The target is dihydrolipoyl dehydrogenase from Verrucomicrobiota.

Target sequence: MGVEKAGVKTDERGFVIVDDYGRTNVGNIYAVGDVTGRMQLAHYATSQGLTVAENACKLTLQRFETVVPSVIFTIPEAASVGLTETMAKAEGRDIQIAKFRFGGLGRAVAAAETMGFVKLITDPGTDQLLGAAVVGPHATELIAELTVAVRAEITAKELAGTIHAHPTFSEAWMEAAHAVHGLCVHAPPKKR

Starting antibody Fv, with heavy and light chains each numbered sequentially: VH: QVQLQQPGADLVRPGVSVKLSCKASGYPFTDYTMNWVKQRPGQGLEWIGMISPGDGETRLSQKFKDKATLTVDKSSSTAYMQLSSPTSEDSAVYYCAREALIHGYFAYWGQGTLVTVSA VL: DIVLTQSPASLTVSLGQRATISCRASKSVEKNGRNRLEWYQQKPGQPPKLLIYRASFLQSGIPARFSGSGSRTDFTLTINPVEADDVATYYCQQILDAPLTFGGGTKLEIK

In silico complex, binder last:
């Protein structure tokens, strides 16, 4: 795994050294799951990875026109950009949240890579994307689209209306954006 | 709960630099840009500048480049503005104001510090 | 620098009437289809309080009798109906470009 090339410290067994929040010695790099030497079931690693990615999100230089995603190199991968639910709750800020699970996506099913989901956070007034998170296959690549979208102040309506190639994992963003407005094209029926 | 605490007043002799404080609480201090705003008695609002507490990067209005210095102390979650060589024109209320994420409007303001430069 | 010109400087209205405050920018404050213009209310001895963001969107907790309109260079804050609690000075602010700038303010008084 290429974490040493990014300057991340490892222990004598090659596991990434982290604190209780998954923080490494490199400011924007977090680690969870098997790479830390902590035994986790797949669903625990998914939940832990998303929590760590969201906690690592940094918006300090937003006025200086810098939006920086956080990435977690685990299986499944996790990534986040912009405002998180935790930040919004701490401020008492009104937000809308939409999720789309990869299990509802044709490409993910065809590739047998259905663990995880994407999440969008939007401003109810402007419909502007304030933040995004993803846990699952290709999460660290998928977040780049939303990094651009958040920096460019794209709305959920604009994202929902953007044609994505079919079949791709990136379609999850389009589906999540439809869910903000109550239009979900590929969501499975709600089970009883 | 987000709070920005400023001292209510500071009496300053001309030419003696003063350092105004803005203690932040209720949010992750290093994640939000802090702004400083001047208001002379009976006058409007004037932007002084802003600081990113994470890396200390600043931008100042040209008018204040030689008058104000913005710094932070991350360990105490406190932003500072130093006024150099104060004159009677520097007598004003000075506010700190924190930006909202993404949108950048000033959602949270301190109560302001009244600086009086005695002649 | 983007100069914001507010008018009138002072406004006196009767309770229950409509107050209209103008803000004109020296250049467009539009970016990505939205205007980087905010409205603040300031009562004596208090810091400014955000009313409207992005020219026309009401901040959470602000009464619906406050509204904002306009685009690019010409903006309006409307208070309808005016209540006694609205006695204050109102400022527009642009946040498109540094230096961030405020309008000169409009003082609202009740007859």
């Amino acid at each position: 795994m290429g974490v040493e090339k990014a300057g991340v410290k490892t222990d004598e067994r090659g596991f990434v050294i982290v604190d209780d929040y998954g923080r490494t010695n490199v400011g924007n790099i977090y680690a969870v799951g098997d790479v830390t030497g902590r035994m986790q079931l797949a669903h625990y690693a998914t939940s832990q990875g998303l929590t760590v990615a969201e906690n690592a999100c940094k918006l300090t230089l937003q006025r200086f026109e810098t939006v920086v995603p956080s990435v977690i190199f685990t299986i499944p991968e996790a990534a986040s950009v912009g405002l998180t639910e935790t930040m919004a709750k701490a401020e008492g800020r009104d937000i809308q949240i939409a999720k789309f699970r990869f299990g509802g996506l044709g490409r993910a099913v065809a590739a047998a890579e259905t663990m995880g989901f994407v999440k969008l956070i939007t401003d109810p007034g402007t419909d502007q994307l304030l933040g995004a998170a993803v846990v699952g296959p290709h999460a660290t690549e998928l977040i780049a689209e939303l990094t651009v979208a958040v920096r460019a102040e794209i709305t959920a309506k604009e994202l929902a209306g953007t044609i994505h190639a079919h079949p791709t994992f990136s379609e999850a963003w389009m589906e999540a954006a439809h869910a903000v407005h109550g239009l979900c094209v590929h969501a499975p029926p709600k089970k009883r | 709960q987000v709070q920005l605490q400023q001292p209510g007043a500071d009496l300053v002799r001309p030419g003696v630099s003063v350092k105004l404080s803005c203690k932040a609480s209720g949010y992750p201090f290093t994640d939000y840009t802090m702004n400083w705003v001047k208001q002379r008695p009976g006058q409007g609002l004037e932007w002084i500048g802003m600081i990113s507490p994470g890396d200390g990067e600043t931008r100042l209005s040209q008018k204040f480049k030689d008058k104000a210095t913005l710094t932070v102390d991350k360990s105490s979650s406190t932003a500072y503005m130093q006024l150099s060589s104060p004159t009677s024109e520097d007598s004003a209320v000075y506010y700190c104001a924190r930006e909202a994420l993404i949108h950048g409007y000033f959602a949270y303001w301190g109560q302001g510090t009244l600086v009086t430069v005695s002649a | 620098d983007i100069v914001l010109t507010q008018s009138p400087a002072s406004l006196t209205v009767s309770l229950g009437q409509r107050a209209t405050i103008s803000c004109r920018a020296s250049k467009s404050v539009e970016k990505n289809g939205r205007n980087r213009l905010e409205w603040y209310q300031q009562k004596p001895g208090q810091p400014p309080k955000l009313l409207i963001y992005r020219a026309s969107f009401l901040q959470s907790g602000i009464p619906a009798r406050f509204s904002g309109s306009g685009s690019r260079t010409d903006f309006t804050l409307t208070i309808n109906p005016v209540e006694a609690d609205d006695v204050a000075t109102y400022y527009c602010q642009q946040i498109l470009d540094a230096p961030l700038t405020f309008g000169g303010g409009t003082k609202l008084e009740i007859k």

All structures and binding outcomes described here are computed predictions, and none comes from an assay.

## Variant 1

The starting design receives heavy Ala100Ser and light Asn32Tyr. The alanine grazes target Arg93, and the asparagine hydrogen-bonds to the backbone of target Ala152. The variant ranks higher and becomes the running best. Ser100 remains peripheral, Tyr32 lies against target Ala152 and Glu153, and heavy Thr33 now meets target Phe64. The ring's broader surface may help, but neither mutation is tested alone.

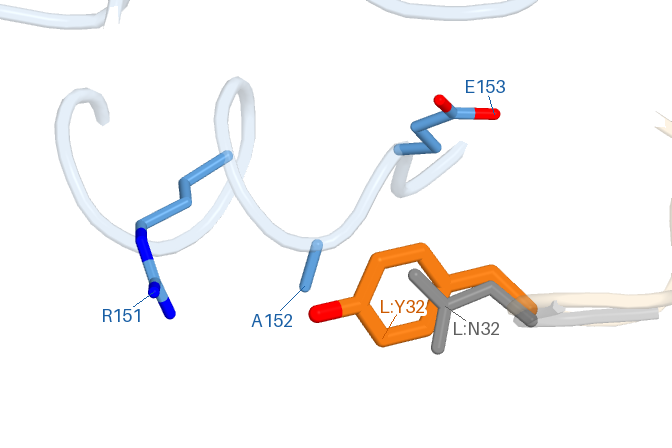
Light Asn32Tyr near target Ala152 and Glu153, with the old binder overlaid on the new pose (old side chain gray, new orange, target blue). Dashes in these pictures mark polar contacts in a single prediction; only those that persist from model to model count as bonds in the text.

## Variant 2

Heavy Ser100Tyr and light Tyr32Arg replace the serine near target Arg93 and the ring on target Ala152 and Glu153. The modelled interaction gets weaker. Tyr100 rests on Arg93, while Arg32 touches Ala152 but approaches target Arg151. The pose shifts, and heavy Glu57 replaces heavy Glu99 in the salt bridge to target Arg63. Repulsion from Arg151 or the added bulk could be responsible.

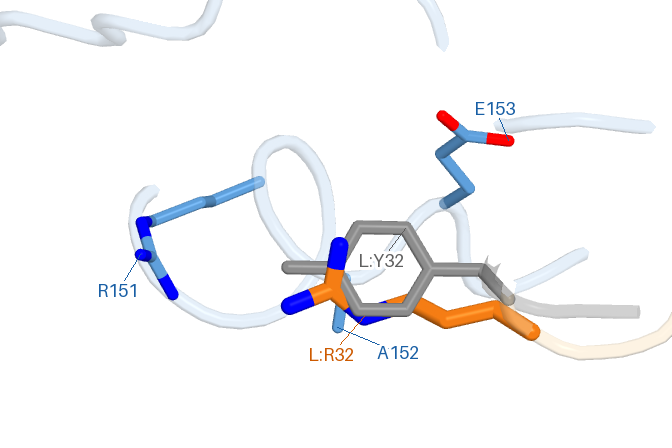
Light Tyr32Arg beside target Arg151, Ala152 and Glu153.

## Variant 3

Heavy Ser52Tyr enlarges a residue touching target Phe64, and light Tyr32Asn removes the ring from target Ala152 and Glu153. This pair ranks lower than the running best. Tyr52 still contacts Phe64, Asn32 only skims its neighbours, and light Ile95 loses its backbone hydrogen bond to target Arg63. A large ring at heavy 52 may disturb the fit around Phe64.

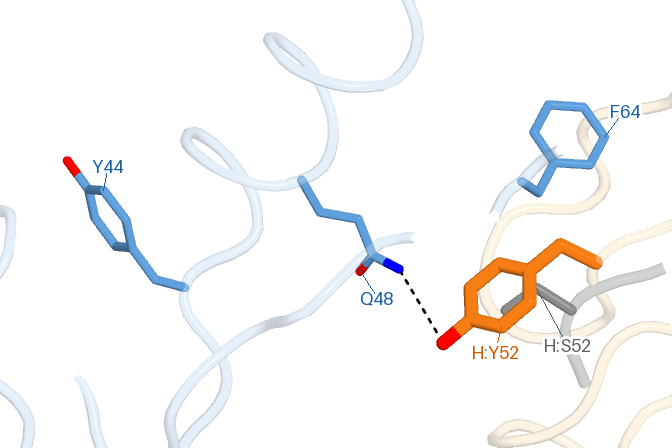
Heavy Ser52Tyr with target Tyr44, Gln48 and Phe64.

## Variant 4

Heavy Glu57Asp shortens a side chain lying on target Phe64. Light Arg34Tyr replaces an arginine that bonds to both the backbone and the carboxylate of target Glu153. Together they are predicted to destabilize the complex severely. No reliable pose emerges, so the loss of the Glu153 bonds is only a possible explanation.

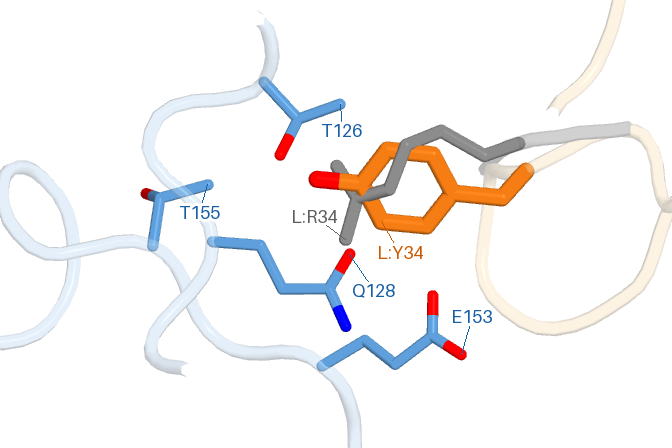
Light Arg34Tyr, overlaid on the earlier pose, near target Thr126 and Glu153.

## Variant 5

Light Tyr32Asn/Arg34Lys changes both the ring on target Ala152 and Glu153 and the arginine bonded to Glu153. The ranking is essentially unchanged, and variant 1 remains the running best. Asn32 contacts Ala152, while Lys34 hardly reaches target Thr126 or Glu153. The thinner contacts do not explain the tie, which suggests that neither Tyr32 nor Arg34 is indispensable.

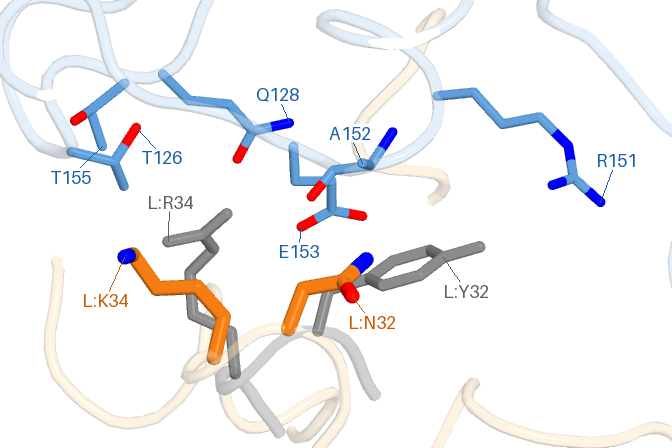
Light Tyr32Asn/Arg34Lys with target Thr126, Ala152 and Glu153.

## Variant 6

Heavy Tyr105Arg alters a residue at the fringe of target Arg93, and light Phe57Met replaces a ring covering target Gly125 and Thr126. The result ranks far lower, and the binder cannot be placed with confidence. A positive charge near Arg93, or the loss of either aromatic ring, may account for this.

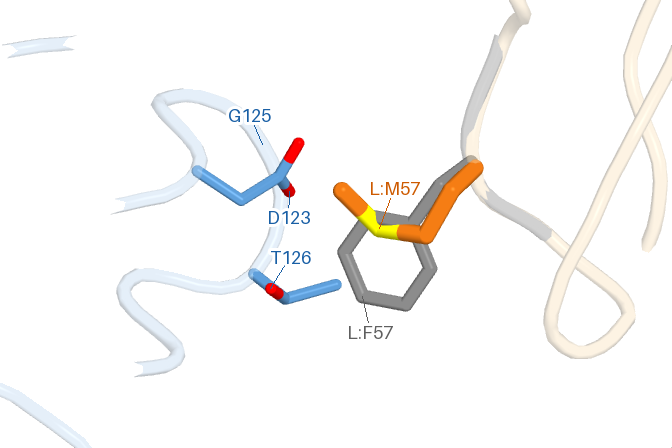
Light Phe57Met, superposed on the earlier pose, beside target Gly125 and Thr126.

## Variant 7

Light Phe57Tyr/Ala98Leu modifies the ring on target Gly125 and Thr126 and an alanine touching target Leu61. The pair is predicted to boost binding and is carried forward. Tyr57 preserves the ring's contacts, and Leu98 extends across target Leu61, Gln62 and Arg63, although heavy Met50 and light Leu100 lose touch with Arg63. The larger nonpolar side chain plausibly buries more of this loop, though the tyrosine may also contribute.

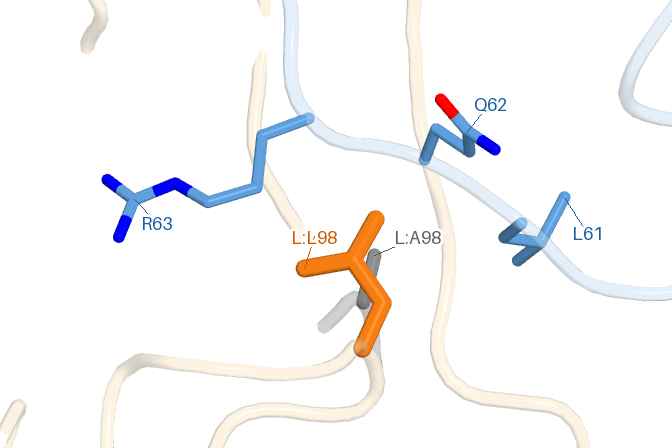
Light Ala98Leu alongside target Leu61, Gln62 and Arg63.

## Variant 8

Heavy Ser100Arg and light Tyr32Glu put charges in place of the serine near target Arg93 and the ring on target Ala152 and Glu153. The modelled interaction gets much weaker than in variant 7, with no dependable pose. Each new residue would sit near a like charge, Arg93 or Glu153, so repulsion is a reasonable inference.

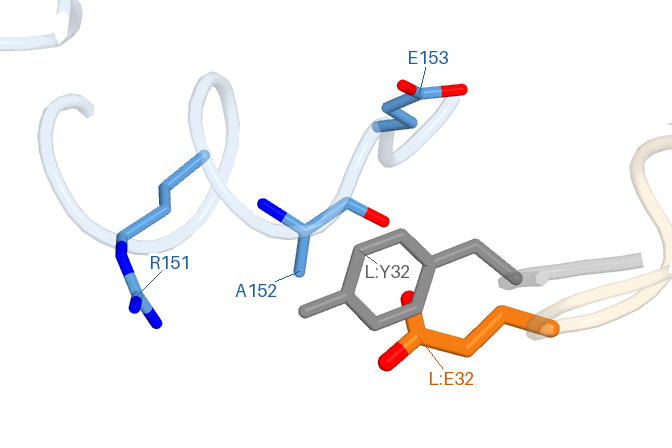
Light Tyr32Glu, placed on the earlier pose, near target Arg151, Ala152 and Glu153.

## Variant 9

Heavy Thr58Ile/Glu99Leu replaces a threonine that brushes target Phe64 and a glutamate salt-bridged to target Arg63. The mutations are predicted to diminish binding sharply. Neither new residue holds a target contact, the pose shifts, and heavy Thr33, Ser52 and Glu57 leave Phe64. The salt bridge probably helps keep this target loop in register.

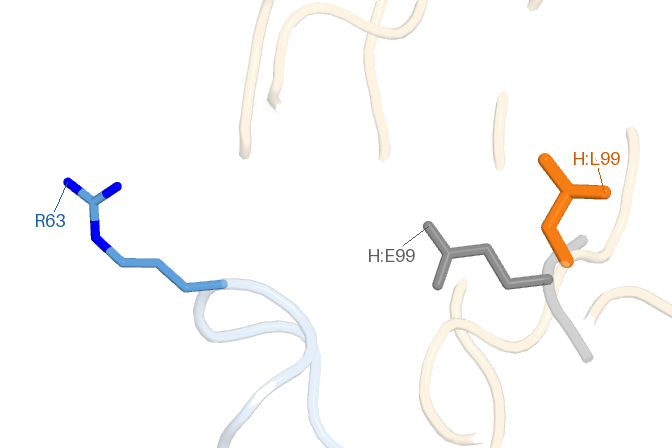
Heavy Glu99Leu and target Arg63.

## Variant 10

Heavy Gly104Lys and light Ile95Thr alter two residues whose backbones hydrogen-bond to target Arg63. Predicted binding stays about level, and the pair is not kept. Thr95 retains its bond, which needs no particular side chain. Lys104 lies along Arg63 despite their like charges, so added packing may offset repulsion.

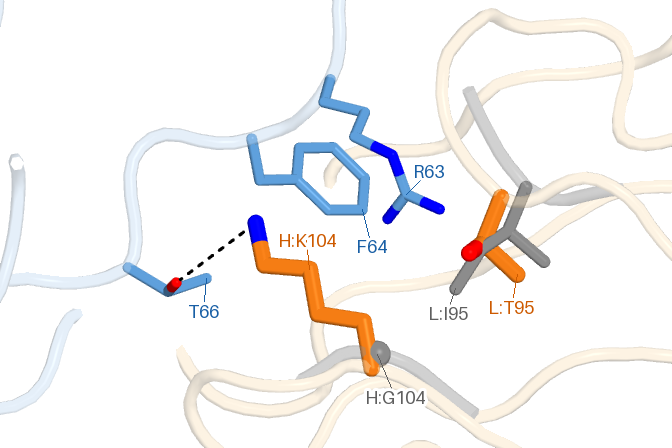
Heavy Gly104Lys and light Ile95Thr around target Arg63, Phe64 and Thr66.

## Variant 11

In heavy His103Leu/Gly104Glu, the outgoing histidine touches target Asp123 and hydrogen-bonds to target Arg93 and Gln128, while the glycine backbone bonds to target Arg63. This variant is predicted to stabilize the complex and becomes the running best. Leu103 contacts target Asp123 and Leu130, and Glu104 lies against Arg63 in a salt bridge, although light Arg34 loses its own bridge to target Glu153. Charge pairing, nonpolar packing or both probably outweigh the lost bonds.

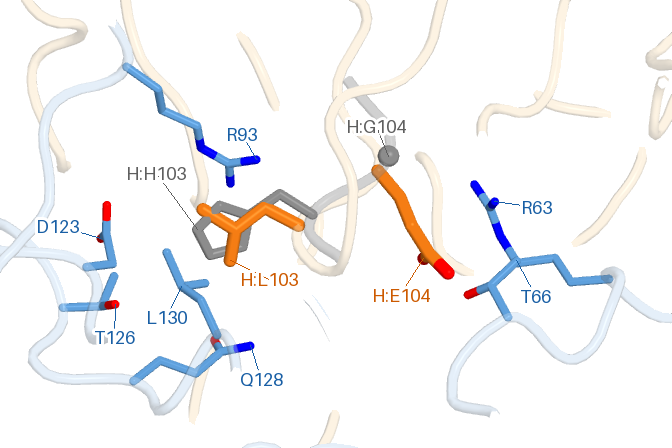
Heavy His103Leu/Gly104Glu with target Arg63, Arg93, Asp123, Gln128 and Leu130.

## Variant 12

Light Tyr53Gly/Ile95Met removes a framework tyrosine that touches and hydrogen-bonds to target Asp123, and changes a residue whose backbone bonds to target Arg63. It ranks far below variant 11. Met95 keeps the backbone bond, but Gly53 makes no lasting contact and light Arg34 leaves target Thr126. The missing tyrosine is the likelier cause.

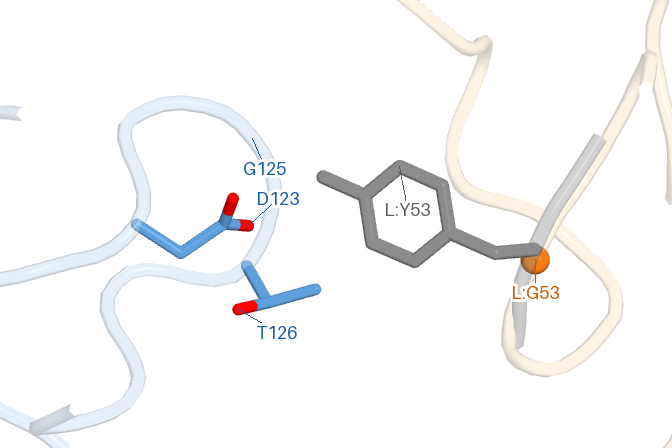
Light Tyr53Gly near target Asp123, Gly125 and Thr126.

## Variant 13

Heavy Asp55Met changes a residue in marginal contact with target Tyr44, and light Arg54Phe replaces a salt-bridge partner of target Glu153. The modelled interaction weakens. Met55 finds no stable partner, and Phe54 only grazes target Thr126 and Gln128. A new hydrogen bond from light Arg34 to Gln128 apparently cannot make up for the lost charge pair.

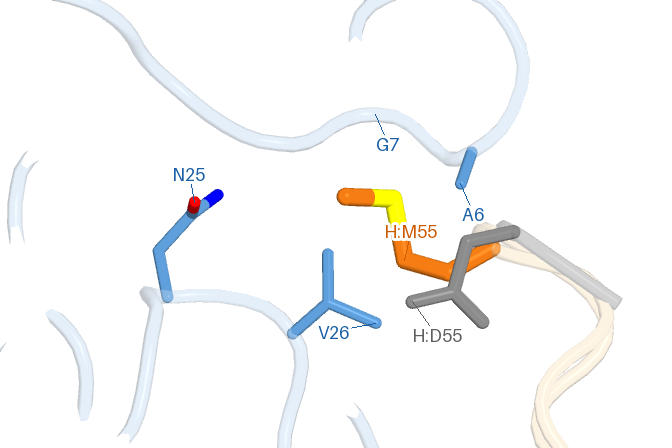
Heavy Asp55Met, with the old binder overlaid on the new pose, and target Ala6, Gly7, Asn25 and Val26.

## Variant 14

Light Tyr53Glu/Ser56Ala replaces the tyrosine bonded to target Asp123 and a serine with no persistent target contact. The pair is predicted to diminish binding. Ala56 remains unengaged, while Glu53 brings a negative charge close to Asp123. Light Arg54 gains a salt bridge to Asp123, but heavy Leu103 loses contact with it and heavy Ile102 leaves target Leu130. Loss of the tyrosine is again a plausible cause, here compounded by repulsion.

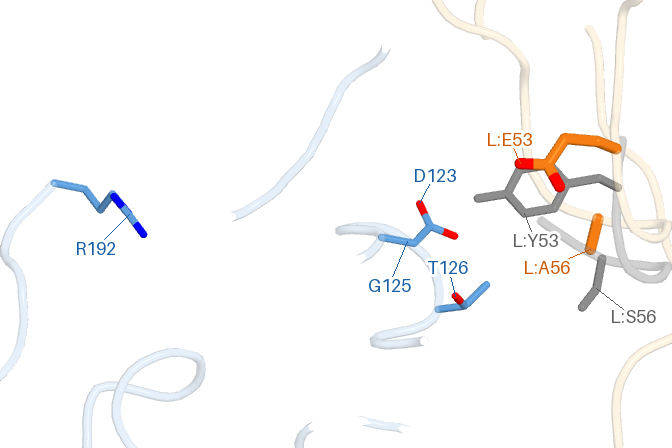
Light Tyr53Glu/Ser56Ala with target Asp123, Gly125, Thr126 and Arg192.

## Final design

Variant 11 is the overall best and ranks far higher than the start, with a confidently predicted interface. It carries heavy Ala100Ser/His103Leu/Gly104Glu and light Asn32Tyr/Phe57Tyr/Ala98Leu.

Final sequence: VH: QVQLQQPGADLVRPGVSVKLSCKASGYPFTDYTMNWVKQRPGQGLEWIGMISPGDGETRLSQKFKDKATLTVDKSSSTAYMQLSSPTSEDSAVYYCARESLILEYFAYWGQGTLVTVSA VL: DIVLTQSPASLTVSLGQRATISCRASKSVEKYGRNRLEWYQQKPGQPPKLLIYRASYLQSGIPARFSGSGSRTDFTLTINPVEADDVATYYCQQILDLPLTFGGGTKLEIK

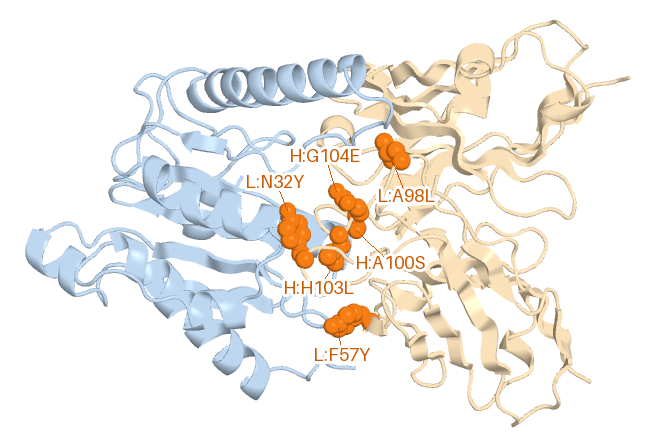
The final complex, with the target pale blue, the binder pale orange and side chains that differ from the start as orange spheres.

## What the predictions favor

Because mutations come in pairs, preferences at single positions are inferences. The predictions favor complementary charges: glutamates at heavy 99 and 104 for target Arg63, arginines at light 36 and 54 for target Glu153, and heavy Arg98 for target Glu91. They also favor nonpolar side chains at heavy 101 to 103 against target Leu83, Met87, Leu130 and Val150, and leucine at light 98 beside target Leu61. Tyrosine at light 53 suits target Asp123, and an aromatic ring at light 57 suits target Gly125 and Thr126. Heavy Thr33, Met50, Ser52, Glu57 and Arg59 surround target Phe64.

The predictions argue against bulky residues at heavy 52 or 100, either charge at light 32, losing the rings at light 53 and 57, and nonpolar replacements for heavy Glu99 or light Arg54.